# Mutating a nanobody against 3-oxo-tetronate 4-phosphate decarboxylase

Target, the Mucispirillum decarboxylase: MNYAADICEIGRRMYQRELVASNDGNISIRIDKNKVLITPTLTSKGFMKEEDIIMIDLDGNVIKGSKKPSSEYLLHTTVYKMRDDVNAVVHAHPVTVSAFAITGRAVDMSYMPEAFMSLGLFPVAKYARPGTEALAKSIEPFVKICNGCLLANHGAVSWAKDVYSAYYLMEQLEFYCKTSILAERIGTPNIIPVI

Starting nanobody: QVQLVESGGGSVQAGGSLRLSCAASGYSISKAYVAWFRQAPGKGDERVAVINMASGNTNYADSVKGRFTISQDNAKNTVYLQMNSLKPEDTALYYCASLKLLGKYDPDVNWGQGTQVTVSS

Backbone model:
């Protein structure tokens, strides 16, 4: 298993799909109870090398690596502390998802059964300044029950058992949000019935 | 006045079964995301089962997969946890939670107070 390579591959996909811009976004994998591999700060997530990936403990202390870890590491470690079954966290700024986050608009999953099946509910956590303890606190109500949320006026975060699953949540969320807005612009979406 | 009330807990011998209920009042859970959690003595919380009330899709922790079944009765505004082949390590306070989007920032997560399950060897 090469978790650093997986982080780099997810970074490339996030960049290619325009889910991040500039140095935005961060990806982590928990490799054991108290060790996390995380992306560096000030680095494009589309062009990382394996040696750029940093190992930290749950308190953010660097165990291994030459670069500075993401300044938003508290967002990731908070999820790991609250969910023993989660081993990956993905944070991104997808364009359409961020528009929902800016407007405070709930993502209505009722338009597509597959979206509701895989994503469930992605609530909008209240605004908190990026890189702060308050941001990590803003997601706490949702960590145990959800597998991700929007961050008001910021972006979104997703978490799952593995990094591909966490990334697929983010990718599908952006795809769905875009689809839902386009559907609303061309007509009245059909609401799927509860079976 | 939103409430989740668990019931059905109790004492049972290893190998036995119990059915827990999570009944909602003051709002409809028919389109909510509902989860069962447990907290064993001296341990953190574990999410044991989740149901998407709209789709009926479920997910289970590995520790209970094949033994526990989460289900819904939308007419009764209730979620169930059928627990079979119980083990002493299943001893815990079991509680439910729900989340329903309200179209604004920071929607509430509603938590029940829990029902005790004790499994003796």
């Amino acid at each position: 298993m090469n978790y650093a390579a997986d982080i780099c591959e997810i970074g490339r996909r996030m960049y290619q799909r325009e889910l991040v811009a500039s140095n935005d976004g961060n990806i982590s994998i928990r490799i054991d109870k108290n060790k996390v591999l995380i992306t560096p700060t000030l680095t494009s997530k589309g062009f990382m090398k394996e040696e750029d990936i940093i190992m930290i403990d749950l308190d953010g202390n660097v165990i291994k690596g030459s670069k500075k870890p993401s300044s938003e590491y508290l967002l990731h470690t908070t999820v790991y502390k609250m969910r023993d079954d989660v081993n990956a966290v993905v944070h991104a700024h997808p364009v359409t998802v961020s528009a929902f986050a800016i407007t405070g608009r709930a993502v209505d999953m009722s338009y597509m059964p597959e979206a509701f099946m895989s994503l469930g509910l992605f609530p909008v956590a209240k605004y908190a300044r990026p890189g702060t303890e308050a941001l990590a606190k803003s997601i706490e109500p949702f960590v145990k029950i959800c597998n991700g949320c929007l961050l008001a006026n910021h972006g979104a975060v997703s978490w799952a058992k593995d990094v591909y699953s966490a990334y697929y949540l983010m990718e599908q969320l952006e795809f769905y949000c875009k689809t839902s807005i386009l559907a609303e612009r061309i007509g009245t979406p059909n609401i799927i019935p509860v079976i | 006045q939103v409430q989740l009330v668990e019931s059905g807990g109790g004492s049972v011998q290893a190998g036995g079964s119990l059915r827990l209920s999570c009944a909602a009042s003051g709002y409809s859970i028919s389109k909510a995301y509902v989860a069962w959690f447990r907290q064993a003595p001296g341990k953190g919380d574990e999410r044991v089962a989740v149901i998407n009330m709209a789709s009926g899709n479920t997910n289970y922790a590995d520790s209970v997969k094949g033994r526990f079944t989460i289900s819904q009765d939308n007419a009764k505004n209730t979620v169930y946890l059928q627990m079979n082949s119980l083990k002493p390590e299943d001893t815990a306070l079991y509680y439910c939670a729900s989340l329903k989007l309200l179209g604004k920032y920071d929607p509430d997560v509603n938590w029940g107070q829990g029902t005790q399950v004790t499994v003796s060897s």

The site combined a hydrophobic patch (the target's Phe116, Met117, Leu121, Pro123, Phe142 and Ile145) with polar edges, including Arg83 and Lys144. The nanobody met it with all three CDRs and part of its framework. Numbering is sequential along each chain, not by an antibody scheme.

All structures and outcomes were computed, not measured. Each design carried two mutations and was compared with the reference, the best design so far, so neither mutation's effect was isolated.

## 1. A97S+V109G

Introducing A97S+V109G greatly impaired predicted binding. In the binder's CDR3, Ala97 had grazed the target's Ile145 and Val109 had rested on Pro141. No reliable pose emerged. Glycine removes a hydrophobic side chain and loosens the backbone, and either effect may have mattered.

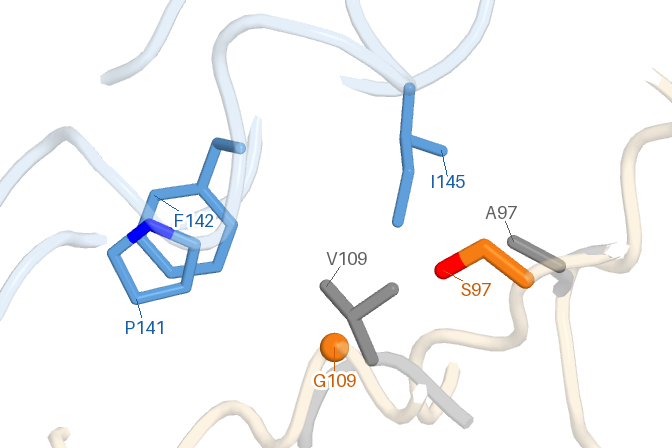
V109G and A97S near the target's Pro141, Phe142 and Ile145, with old side chains gray, new ones orange and target residues blue. Only one of the repeated predictions is pictured each time, with dashes for its possible hydrogen bonds; the text counts only contacts that most of the models share.

## 2. N52S+Y105R

With N52S+Y105R, the binder was predicted to grip worse. In CDR2, Ser52 still touched the target's Phe116 but lacked the backbone hydrogen bond that Asn52 had made. In CDR3, Tyr105 had covered the target's Gly104, Val124 and Ala152, whereas arginine kept only Gly104. A flat ring probably suited that nonpolar surface better. A new hydrogen bond from the binder's Gly44 backbone to Asp84 did not compensate.

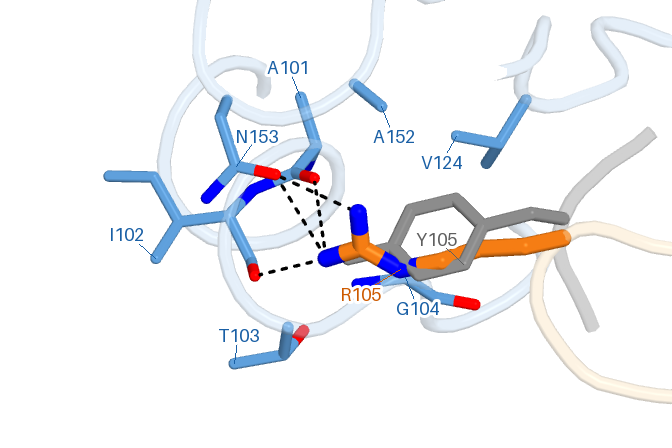
Y105R near the target's Gly104, Val124 and Ala152.

## 3. L99Q+K104Y

The L99Q+K104Y form was predicted to grip far less tightly and had no dependable pose. The binder's Leu99, in CDR3, had nestled among the target's Leu121, Phe142, Ile145 and Cys146, while Lys104 had only brushed Gly104. Placing a polar amide in that greasy patch was the likelier problem.

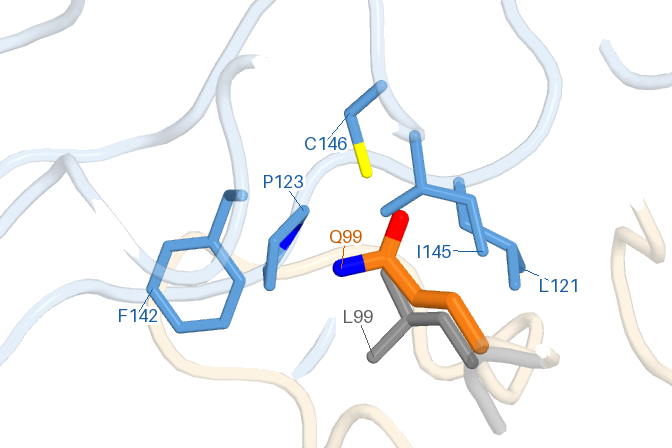
L99Q, laid onto the earlier pose, near the target's Leu121, Phe142 and Ile145.

## 4. Y33H+P107F

Introducing Y33H+P107F left predicted binding about the same. In CDR1, histidine kept Tyr33's contact with the target's Leu121 and traded Ile145 for Phe116. In CDR3, phenylalanine kept Pro107's contact with Phe142 and added Pro141. Both rings seemed tolerated, though a gain could have masked a loss. The reference stayed.

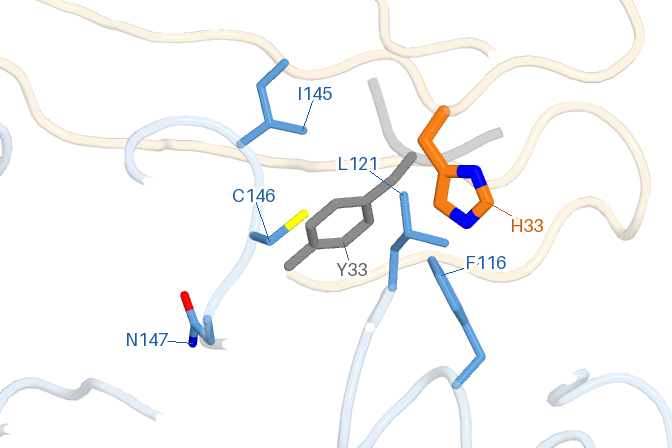
Y33H near the target's Phe116, Leu121 and Ile145.

## 5. G103N+Y105S

With G103N+Y105S, the modelled grip was worse. Serine, presumably too short, held none of the binder Tyr105's contacts. Asn103, replacing a CDR3 glycine with no steady contact, merely skimmed the target's Gly104, Arg105 and Ala106. The pose shifted, bringing the binder's Trp111 onto Ile145 and parting its Arg47 from the like-charged Arg83, but neither change rescued it.

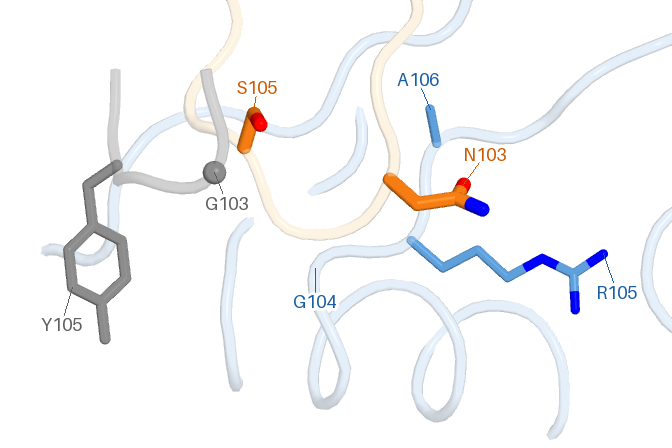
Y105S and G103N near the target's Gly104, Arg105 and Ala106, with the old binder laid onto the new pose.

## 6. Y33E+A54L

The Y33E+A54L form was expected to grip far less tightly, and no trustworthy pose was found. The binder's Tyr33 had lain on the target's Leu121 and Ile145, where a carboxylate would be costly to bury. In CDR2, leucine may also have crowded the spot where Ala54 had met Phe116.

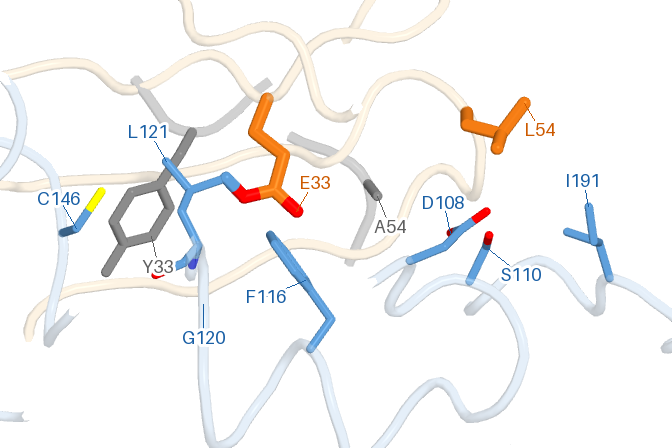
Y33E and A54L near the target's Phe116 and Leu121.

## 7. N52F+T58F

Introducing N52F+T58F improved predicted binding. The binder's Phe52 gave up asparagine's hydrogen bond but packed against the target's Ser110 as well as Phe116. Also in CDR2, Phe58 lightly touched Met117, where threonine had made no steady contact. Extra nonpolar contact plausibly outweighed the lost bond. This design became the reference.

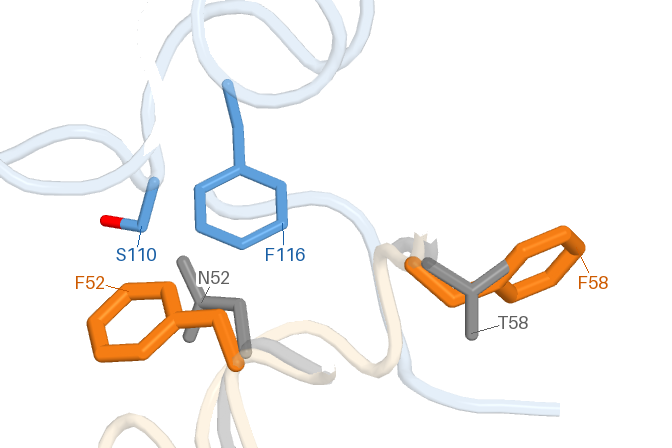
N52F and T58F with the target's Ser110 and Phe116, the old binder laid onto the new pose.

## 8. S98Y+V109M

With S98Y+V109M, the predicted grip was far worse. The binder's Tyr98 only grazed the target's Ile145, as serine had. Met109 kept Pro141 and Ile145 but lost Phe142, which valine had reached in the new reference. The binder's Leu99 and Pro107 left Pro123, and Leu101 left Leu121, suggesting that added bulk disturbed CDR3. A salt bridge from its Asp62 to Lys161 and closer packing of its Lys104 on Gly104 did not offset this.

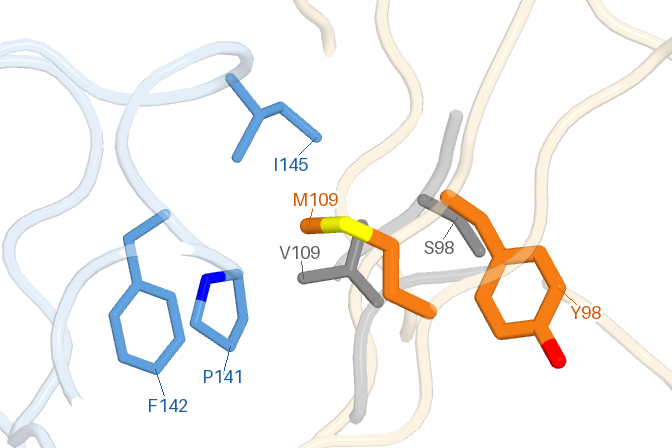
V109M and S98Y near the target's Pro141, Phe142 and Ile145.

## 9. L99K+P107W

The L99K+P107W form was predicted to hold far less tightly, with no credible pose. The binder's Leu99 and Pro107 had both packed on the target's Pro123 and Phe142, and Leu99 on Leu121 too. Lysine brought charge to this hydrophobic patch, and tryptophan may have been too large, although phenylalanine had been accommodated earlier.

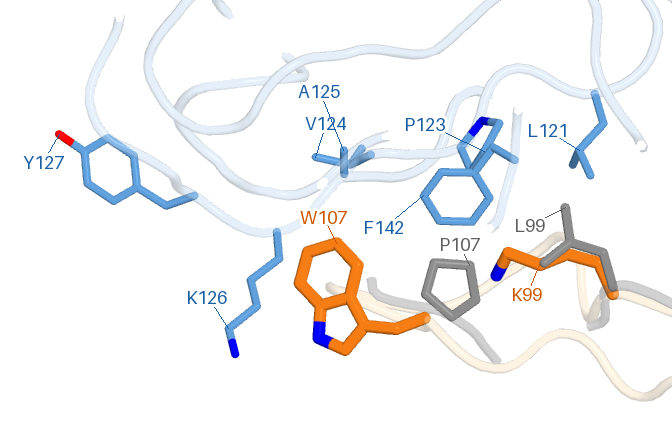
L99K and P107W near the target's Leu121, Pro123 and Phe142.

## 10. L99R+V109I

Introducing L99R+V109I severely impaired predicted binding and left the pose uncertain. Isoleucine was a modest change to the binder's Val109, which had sat on the target's Pro141, Phe142 and Ile145. Suspicion therefore fell more on Arg99, another polar replacement for the leucine facing Leu121 and Phe142.

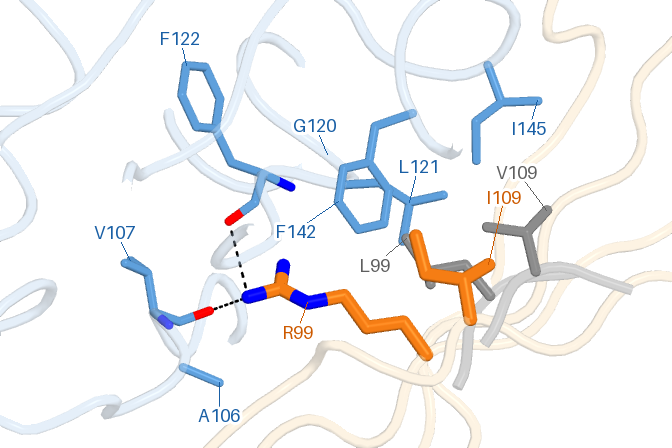
L99R and V109I near the target's Leu121, Phe142 and Ile145.

## 11. G56S+S98R

With G56S+S98R, the computed grip was far worse, and no convincing pose remained. The binder's Gly56 and Ser98 had made only glancing contact with the target's Val194 and Ile145, respectively, so contacts explained little. Either mutation might have altered a loop's shape.

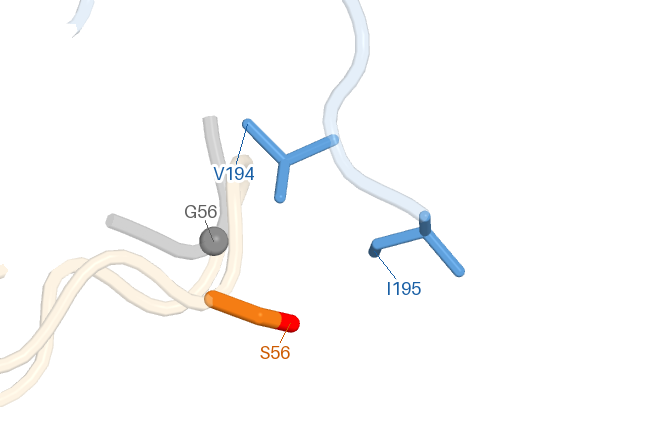
G56S near the target's Val194 and Ile195.

## 12. Y33R+F52V

The Y33R+F52V form was expected to grip far less tightly and could not be placed reliably. The binder's Tyr33 had spanned the target's Phe116, Leu121 and Ile145, and Phe52 had covered Ser110 and Phe116. Removing both rings while adding a charge probably undermined packing around Phe116.

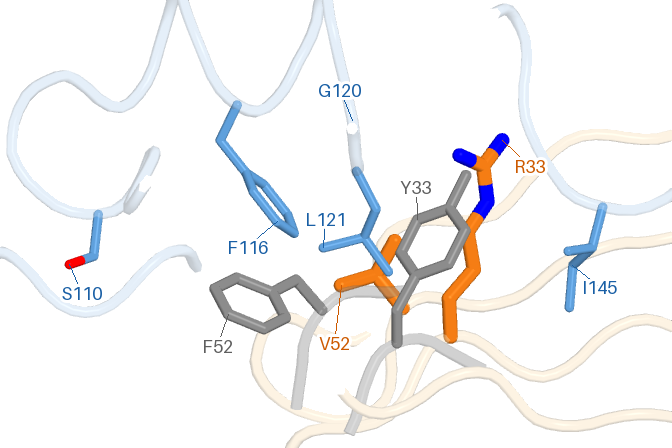
Y33R and F52V near the target's Ser110, Phe116 and Leu121.

## 13. N57M+S98L

Introducing N57M+S98L impaired predicted binding. In CDR2, Met57 touched the target's Pro113 and Phe116, just as asparagine had. Leu98 lost serine's faint contact with Ile145, the binder's Leu101 left Ala106, and its Arg47 moved away from Arg83. These small changes gave no clear explanation, though a larger residue at 98 may again have disturbed CDR3.

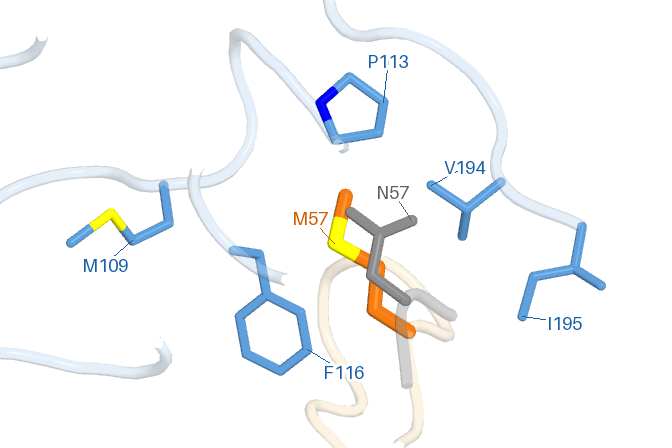
N57M near the target's Pro113 and Phe116.

## 14. Y33L+D106E

With Y33L+D106E, the modelled grip was worse. The binder's Leu33 retained tyrosine's partners, Phe116, Leu121 and Ile145. In CDR3, Asp106 had touched the target's Lys126 and formed a backbone-to-backbone hydrogen bond with Val124, but glutamate did neither. The binder's Leu101 also left Leu121. Even a charge-preserving swap may thus have displaced the loop.

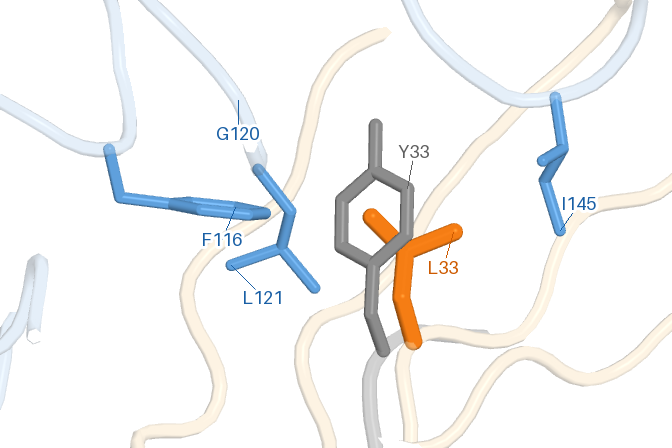
Y33L near the target's Phe116, Leu121 and Ile145.

## 15. F52D+N57S

The F52D+N57S form was predicted to grip more tightly. Both smaller residues stayed on the target's Phe116, while position 52 lost Ser110 and position 57 lost Pro113. Elsewhere, the binder's Val50 reached Phe116, and the backbones of its Asp45 and Arg47 hydrogen-bonded to Asp84 and Asp85, respectively. Its Tyr33 left Ile145, and Leu99 left Leu121 and Pro123. Less bulk in CDR2 perhaps let the framework settle closer. This design became the reference.

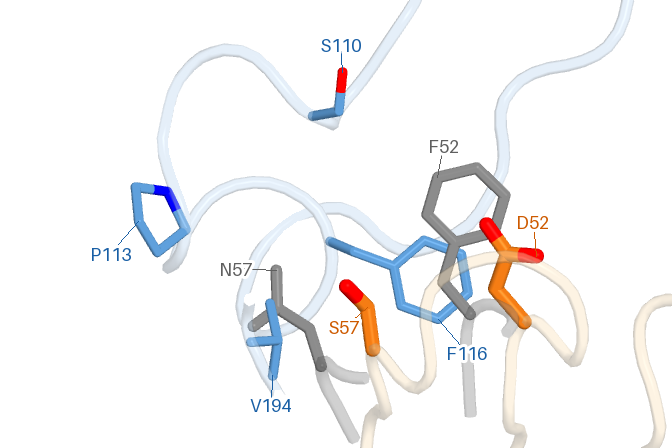
N57S and F52D near the target's Ser110, Pro113 and Phe116.

## 16. N59V+K104S

Introducing N59V+K104S impaired predicted binding. In CDR2, Asn59 had hydrogen-bonded to the backbone of the target's Phe116 and Met117. Valine, lacking a polar side chain, just brushed Met117. The binder's Lys104 had bonded to the Thr103 backbone, whereas serine only grazed Gly104. The Val50 packing and Arg47 bond to Asp85 vanished too. Lost hydrogen bonds were the likely cost.

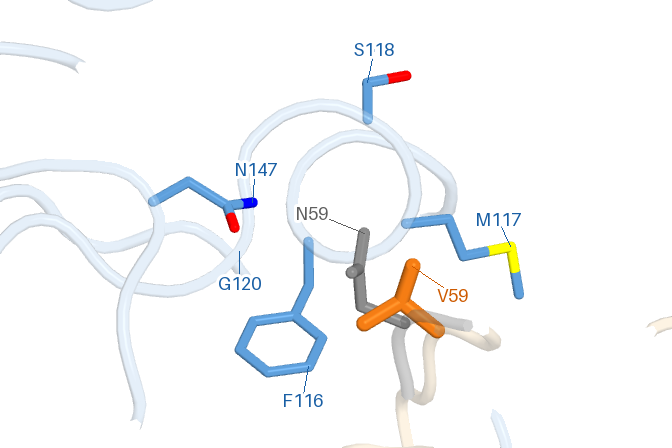
N59V near the target's Phe116 and Met117.

## 17. Y33G+Y105V

With Y33G+Y105V, the predicted grip was far worse. The binder's Gly33 lost the target's Phe116 and scarcely reached Leu121, while Val105 held none of tyrosine's contacts with Gly104, Val124, Lys126 and Ala152. The framework bonds to Asp84 and Asp85 also went, as did Ala35's packing on Ile145. New contacts from the binder's Leu99, Leu101 and Asp106 apparently could not replace two broad rings.

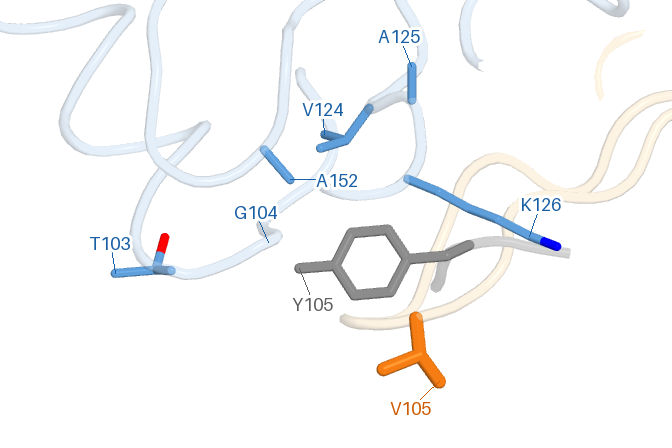
Y105V near the target's Gly104, Val124, Lys126 and Ala152.

## 18. A35K+L101R

The A35K+L101R form was expected to grip less tightly. In CDR1, Lys35 kept alanine's contact with the target's Ile145 and bonded to its backbone. In CDR3, Arg101 traded leucine's packing on Pro123 for a salt bridge with Asp108. The pose shifted: the binder's Ser57 bonded to Val194 and Arg47 formed a salt bridge with Asp85, but three framework hydrogen bonds, to Asp84, Asp85 and Ile145, broke. The new polar pairs seemingly did not repay the lost fit.

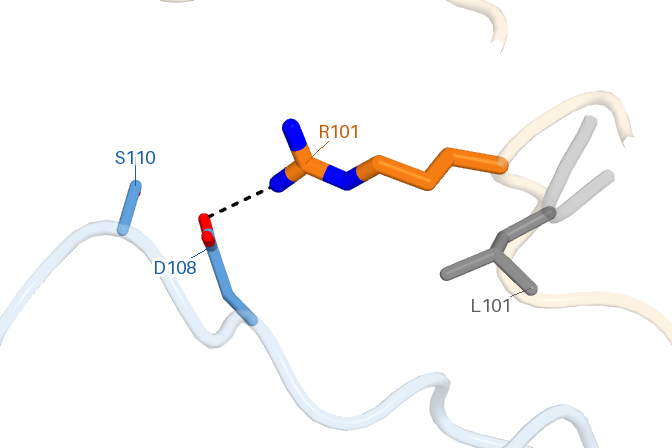
L101R near the target's Asp108 and Ser110, with the old binder laid onto the new pose.

## What this target wants from a binder

The best design was design 15: QVQLVESGGGSVQAGGSLRLSCAASGYSISKAYVAWFRQAPGKGDERVAVIDMASGSFNYADSVKGRFTISQDNAKNTVYLQMNSLKPEDTALYYCASLKLLGKYDPDVNWGQGTQVTVSS

It differed from the start by N52D+N57S+T58F, and was predicted to bind far better, with a confidently modelled interface.

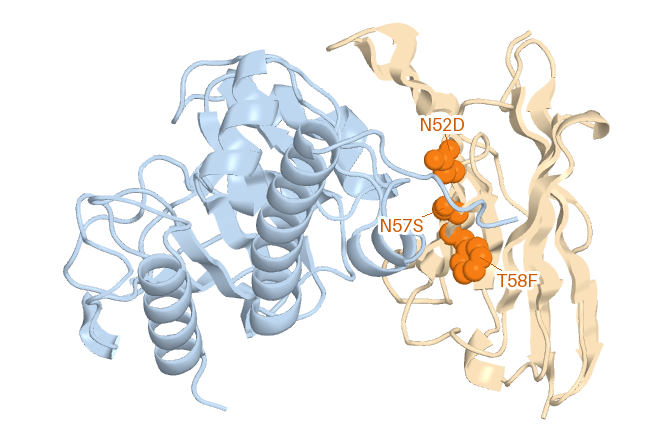
The final complex, with the target pale blue, the binder pale orange and the changed side chains as orange spheres.

The predictions favored a nonpolar core on the binder: Leu99, Leu101, Pro107 and Val109 against the target's Pro123, Pro141 and Phe142, with Ala35 and Phe37 on Ile145. They favored rings at binder position 33, over Phe116 and Leu121, and at 105, over Gly104, Val124 and Ala152.

Around this core, they favored polar partners for the target's backbone, namely the binder's Arg47, Asn59 and Lys104. Its Asp45 and Asp62 formed salt bridges with Lys144 and Lys161, though neither was mutated. Near Phe116 and Met117, the preferred combination was compact Asp52 and Ser57 with Phe58. Position 52 followed no simple rule, since both phenylalanine and aspartate appeared in improved designs.

With the caveat that every mutation came paired, the predictions argued against polar or charged residues at binder position 99, charge at 33, bulk at 98, and replacing Tyr105 or Val109. They also disfavored new salt bridges bought at the expense of existing packing and backbone hydrogen bonds.